User: A lone histidine sits in the patch where a nanobody is modelled against bacterial 3-deoxy-manno-octulosonate cytidylyltransferase.

The target sequence is: MTATACYGIIPARYDSSRFPGKPLADIQGRPMFWHVWHRASLCPQLQQVVLATDDGRIAEAAHALDVPYVMTRSDHPSGTDRVFEAATLLQLDEDAVVVNIQGDEPALEPRMLSELVRPFAEDAAVQVTTLARAISPQQAACPDVVKVVCTAGGDALYFSRAAIPYCRDGQSGAPCMGHVGLYAFRYQALRRFTQLEQSVLERTEKLEQLRLLENNIPIRVVETAYRTHGVDRPGDIDVIINMIRENEG

The starting nanobody is: EVQLVESGGGLVKPGGSLRLSCAASGFISGIIFMAWFRQAPGKEREFVSAINRKGTTYYVDSVKGRFTISRDNAKNSLYLQMNSLRAEDTAVYYCAAFRLASNKKERNYYWGQGTLVTVSS

This is the structural model for those sequences.
Amino acid sequence: MTATACYGIIPARYDSSRFPGKPLADIQGRPMFWHVWHRASLCPQLQQVVLATDDGRIAEAAHALDVPYVMTRSDHPSGTDRVFEAATLLQLDEDAVVVNIQGDEPALEPRMLSELVRPFAEDAAVQVTTLARAISPQQAACPDVVKVVCTAGGDALYFSRAAIPYCRDGQSGAPCMGHVGLYAFRYQALRRFTQLEQSVLERTEKLEQLRLLENNIPIRVVETAYRTHGVDRPGDIDVIINMIRENEG
Amino acid sequence: EVQLVESGGGLVKPGGSLRLSCAASGFISGIIFMAWFRQAPGKEREFVSAINRKGTTYYVDSVKGRFTISRDNAKNSLYLQMNSLRAEDTAVYYCAAFRLASNKKERNYYWGQGTLVTVSS
Repeated sequence: MTATACYGIIPARYDSSRFPGKPLADIQGRPMFWHVWHRASLCPQLQQVVLATDDGRIAEAAHALDVPYVMTRSDHPSGTDRVFEAATLLQLDEDAVVVNIQGDEPALEPRMLSELVRPFAEDAAVQVTTLARAISPQQAACPDVVKVVCTAGGDALYFSRAAIPYCRDGQSGAPCMGHVGLYAFRYQALRRFTQLEQSVLERTEKLEQLRLLENNIPIRVVETAYRTHGVDRPGDIDVIINMIRENEG
Repeated sequence: EVQLVESGGGLVKPGGSLRLSCAASGFISGIIFMAWFRQAPGKEREFVSAINRKGTTYYVDSVKGRFTISRDNAKNSLYLQMNSLRAEDTAVYYCAAFRLASNKKERNYYWGQGTLVTVSS
């Protein structure tokens, strides 16, 4: 039994190639970052949900909407590095749990966050968690869907854009599991992750989490029945509006 | 509870300088960062600058190179040195302090009363 504190951190930068100003994109009268923050805040295991941004325009909007935020450096190479700086600025304890919440998930299911943090309460040795869900053979063939295979105890053996495991006889003996790219870290593991150099398999697959595996840092994988629906382009917003209405109904 | 009191506002001509001060008192031991915001007439309050406990500073682009935030830990005071002032800098300037609240329903920000800066010829 542990009383480990859990915090959500939403990295939000203004610049992106496909959708400049995406965190500020209007969805039913509120910016996208607000919807992510609001949905994440419904998770009862998170003590706080904090926006991490490098842009004054986003900071101004967060202030106006009473969303907690911290200013972070503009030159981070990844959202994970931004989340780490934010966690450091918040002076979190070494064993505190930090959830990296993607800023482009305005229809985020809060129960996925509960699933994500659950192993930390059950096992003090757990340092990193992520989610996976059962996927179809068609999805398993798609390189944009990341596949994960696990030990019997639920730790990741490998992540790949290739279809794994290989089904030699064409049978469905083992279900294909698709990675859902939400992560939680103990602060100490997050610090170590950001200090590690990019690894060979990470570069080859273009999968950041392989840096952890290559450095013998286990990743606990929790199965979820829920889905994520990210916003990559302005046109995705209409789909998200319909999902928000369904979640409210 | 944290109390913040700003001072140093006033009337100045374009190109001039002012130094704002913010004295923090009360339960200040948990403050993560302090910041300056401003609110021009008829506009929403906007972020100006922040400094965290480790001394890292942040500035909105429109003031970068002209304004300098600093603090004096011995006096529990925050400062904003404002140089090369422009008419657009006219606003009420607010000091803010951020503490991470223990639950989501409690506020994280504390505010001063504001100090008026007028840049006018």

What surrounds that histidine?

Advisor: Numbering sequentially along each chain, it is target H63, on a helix against the binder's framework residues F37 and W111. The binder's CDR loops cover neighboring strands and loops. Nothing here is measured: all structures and effects on binding are a model's predictions.

User: What does L100I do? This binder CDR3 leucine touches target Y7, Q48 and L90.

Advisor: The candidate ranks about the same, so the starting design stays. Isoleucine keeps Q48 and L90 but loses Y7, suggesting that contact matters little.

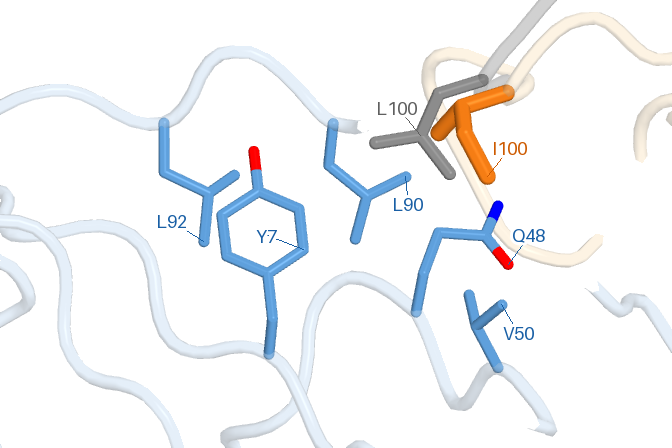
Binder L100I near target Y7, Q48 and L90, with the old side chain gray, the new one orange and target residues blue. Dashes in these pictures mark polar contacts in a single prediction; the text goes by what most predictions agree on, which may be fewer bonds.

User: And K104Y? This CDR3 lysine hydrogen-bonds to the backbone of target S41, C43 and L46.

Advisor: Predicted affinity falls. The candidate has no reliable pose to inspect, but lysine's ammonium group can serve several backbone carbonyls at a helix end, which tyrosine probably cannot match.

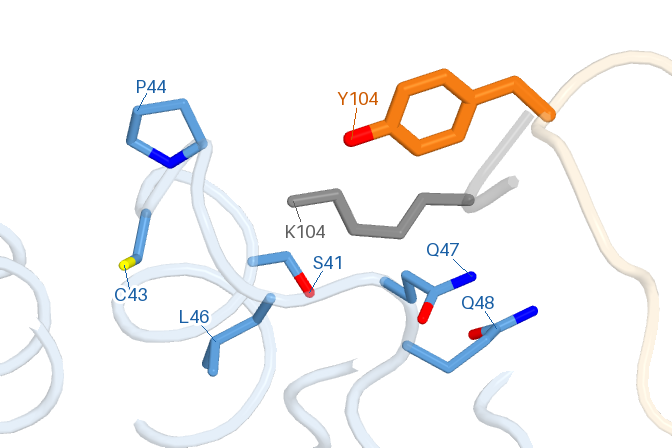
Binder K104Y beside target S41, C43 and L46.

User: What about F33D with L100I? Binder F33, in CDR1, rests on target V70, and L100 on target Y7, Q48 and L90.

Advisor: The ranking is essentially unchanged, and neither replacement is kept. D33 retains V70 and hydrogen-bonds to the target's M71 backbone, while I100 again loses Y7. The cost of burying a charge may offset the new bond.

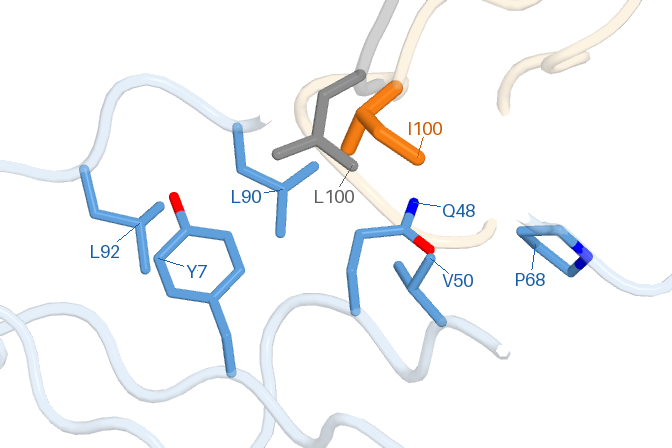
Binder L100I among target Y7, Q48, P68 and L90.

User: How about I32W with A101T? I32 in CDR1 contacts target L90, and A101 in CDR3 grazes target Q48.

Advisor: This candidate is a poorer predicted binder, and its placement is uncertain. Tryptophan may be too bulky beside L90, but the replacements' effects cannot be separated.

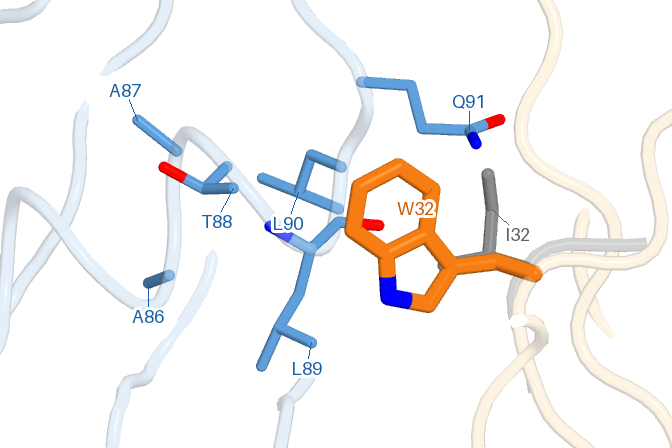
Binder I32W laid onto the earlier design's pose, near target L89, L90 and Q91.

User: What if K104S puts serine where the binder's lysine bonds to target S41, C43 and L46?

Advisor: That is expected to hurt. No dependable pose emerges, and serine is probably too short to reach those backbone groups.

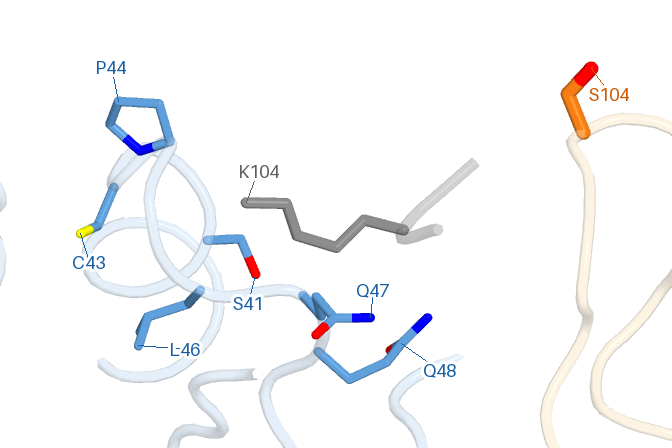
Binder K104S laid onto the earlier design's pose, near target S41, C43 and L46.

User: And N108L, where CDR3 lies against target P68?

Advisor: It ranks lower, with no trustworthy pose. Leucine could plausibly pack against proline, so that contact does not explain the result. Asparagine may support the loop's shape.

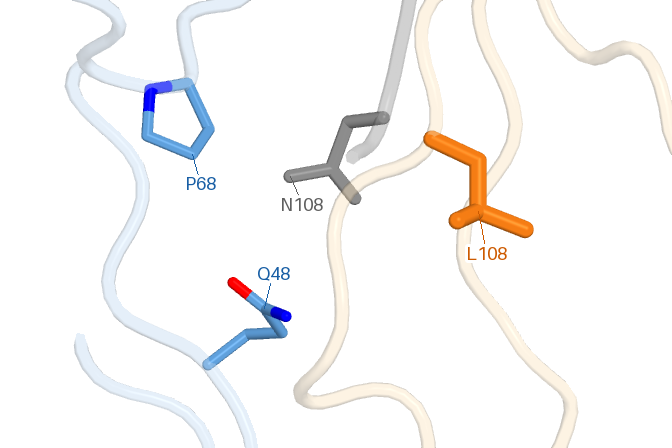
Binder N108L laid onto the earlier design's pose, beside target Q48 and P68.

User: What does K54G do? This CDR2 lysine only brushes target T88.

Advisor: Predicted affinity rises, making this the best design so far. Glycine has no lasting target contact, so contacts do not explain the gain. It might let the loop turn more easily.

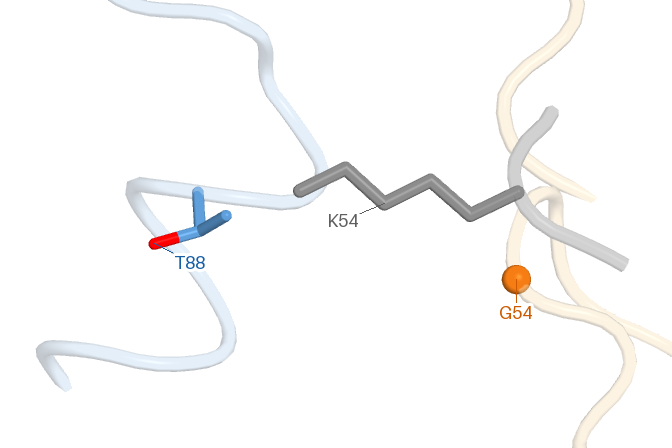
Binder K54G near target T88.

User: With G54 in place, how does N108L fare at the contact with target P68?

Advisor: It ranks far lower, so N108 stays. The pose is again unresolved, consistent with CDR3 needing asparagine's polarity or backbone preferences.

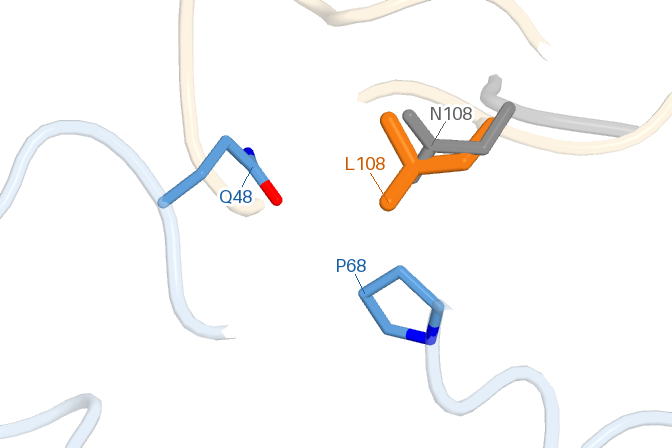
Binder N108L beside target Q48 and P68.

User: What about F98L? The CDR3 ring sits on target P68 and V70.

Advisor: Predicted affinity holds about level, and F98 is retained. Leucine only skims target Y69 and V70. Contacts gained elsewhere, including a bond from binder Y58 to the target's R73 backbone, may compensate.

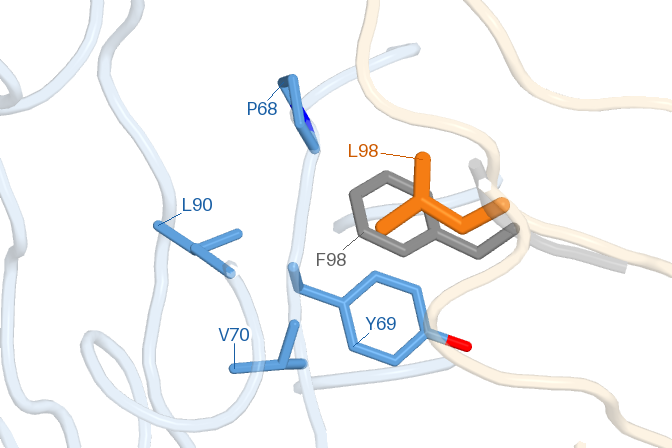
Binder F98L near target P68, Y69 and V70.

User: And K104N? Here the binder's lysine bonds to the backbone of target S41, C43 and L46 and lies along Q47 and Q48.

Advisor: The candidate is a much poorer predicted binder and cannot be placed reliably. Tyrosine, serine and asparagine can all donate hydrogen bonds, so lysine's advantage likely comes from combining flexible reach with positive charge.

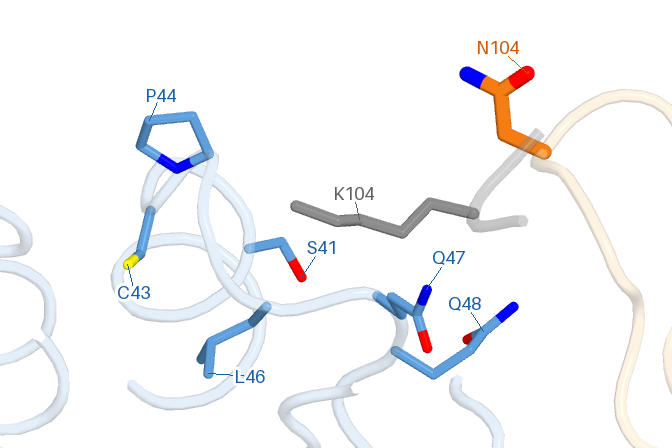
Binder K104N among target S41, C43, L46, Q47 and Q48.

User: What happens with Y109N? This CDR3 tyrosine touches target H63, P68 and Y69 and hydrogen-bonds to the backbone of V67 and Y69.

Advisor: Predicted affinity rises sharply, and this becomes the best design so far. N109 bonds to the backbone of target A62 and V67, nestles against H63, D66 and Y69, and bonds to D66 through its own backbone. The compact amide seems to suit this helix end. Elsewhere, binder F37 gains contact with target A59 and E60, and binder E46 no longer sits near the like-charged E60, which may also contribute.

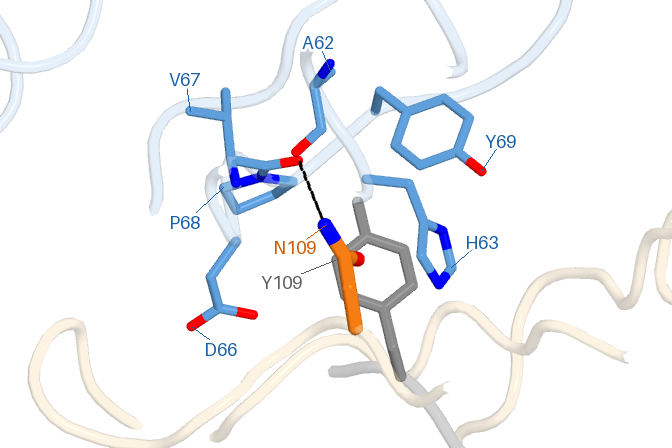
Binder Y109N among target A62, H63, D66, V67 and Y69.

User: How does I32V fare, where CDR1 meets target L90?

Advisor: It is expected to make little difference and is not kept. Valine touches both target L89 and L90, so either branched hydrophobic side chain appears adequate.

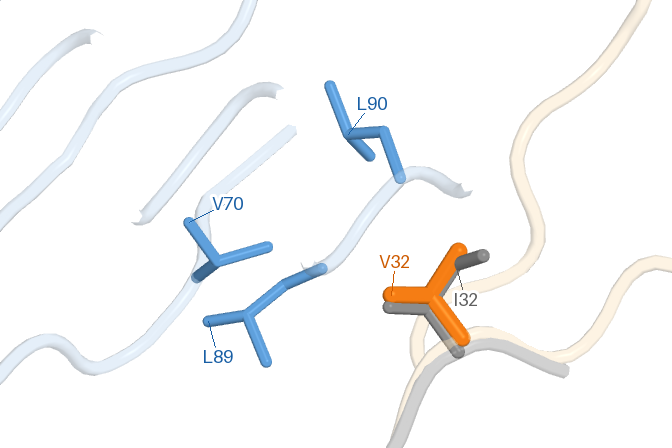
Binder I32V near target V70, L89 and L90.

User: What about F33N with Y58H? Binder F33 now rests on target Y69 and V70. Y58, in CDR2, touches target M71 and T72 and hydrogen-bonds to E85 and the M71 backbone.

Advisor: Together they are expected to help, and both join the best design so far. N33 bonds to the backbone of target Y69 and M71 while touching V70 and M71. H58 contacts target D54 and M71 and bonds to the T72 backbone. A neutral amide may suit the exposed strand edge, but neither replacement can be credited alone.

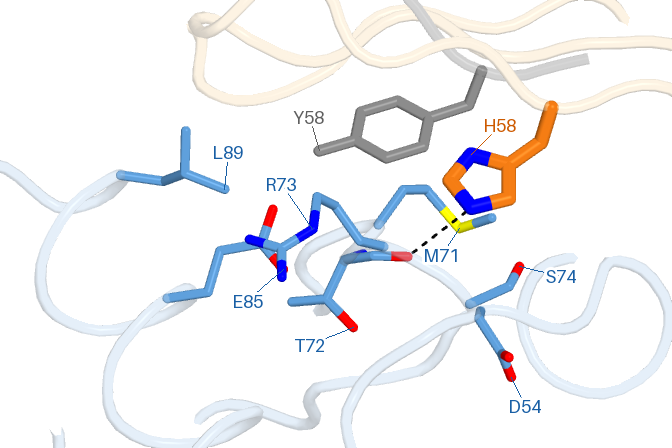
Binder Y58H near target D54, M71, T72 and E85.

User: And R107Q? This CDR3 arginine hardly reaches target D66.

Advisor: The candidate ranks about equally, so R107 remains. Glutamine also just grazes D66, suggesting a peripheral position.

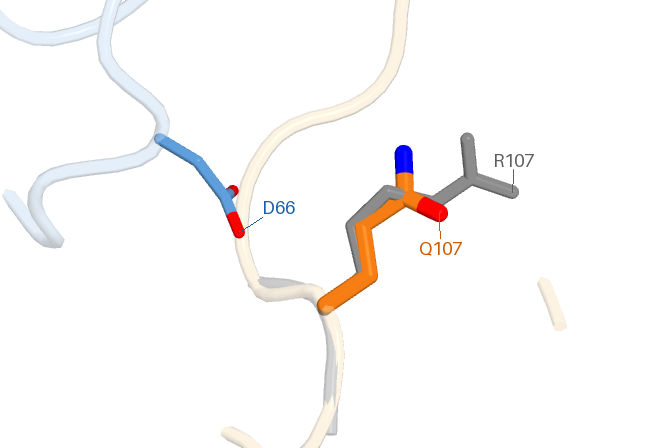
Binder R107Q beside target D66.

User: What does N109I do? The binder's asparagine bonds to the backbone of target A62 and V67 and contacts H63, D66 and Y69.

Advisor: Predicted affinity falls, so N109 stays. Isoleucine preserves the packing but loses this position's hydrogen bonds, and binder N108 loses its backbone bond to target D66. Filling the space is apparently not enough.

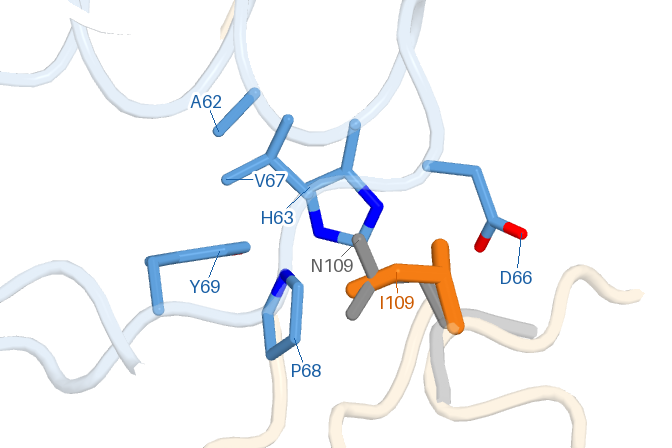
Binder N109I among target A62, H63, D66, V67 and Y69.

User: Which design is best overall, and what does this target want?

Advisor: The best carries F33N, K54G, Y58H and Y109N. It ranks far higher than the start, with a confidently predicted interface.

Its sequence is: EVQLVESGGGLVKPGGSLRLSCAASGFISGIINMAWFRQAPGKEREFVSAINRGGTTHYVDSVKGRFTISRDNAKNSLYLQMNSLRAEDTAVYYCAAFRLASNKKERNNYWGQGTLVTVSS

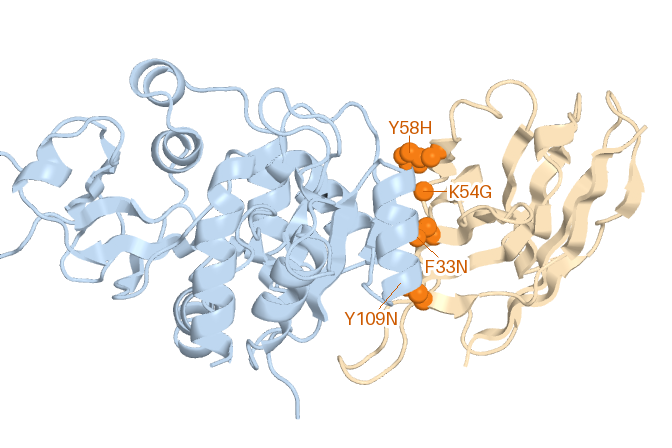
The whole final complex, with the target pale blue, the binder pale orange and side chains that differ from the start as orange spheres.

The predictions favor side chains that hydrogen-bond to the target's exposed backbone. The clearest cases are binder K104, reaching target S41, C43 and L46, and binder N109, reaching target A62 and V67. Binder N33 and H58 are favored as a pair along target Y69 to T72, and glycine is preferred to lysine at binder position 54.

Packing surrounds these bonds. Binder I32, F98 and L100 cover the hydrophobic patch around target V70 and L90, and each tolerates the conservative replacement tried, while binder F37 and W111 flank target H63.

In the binder, the predictions argue against giving up K104, placing leucine at 108 or isoleucine at 109, and combining tryptophan at 32 with threonine at 101.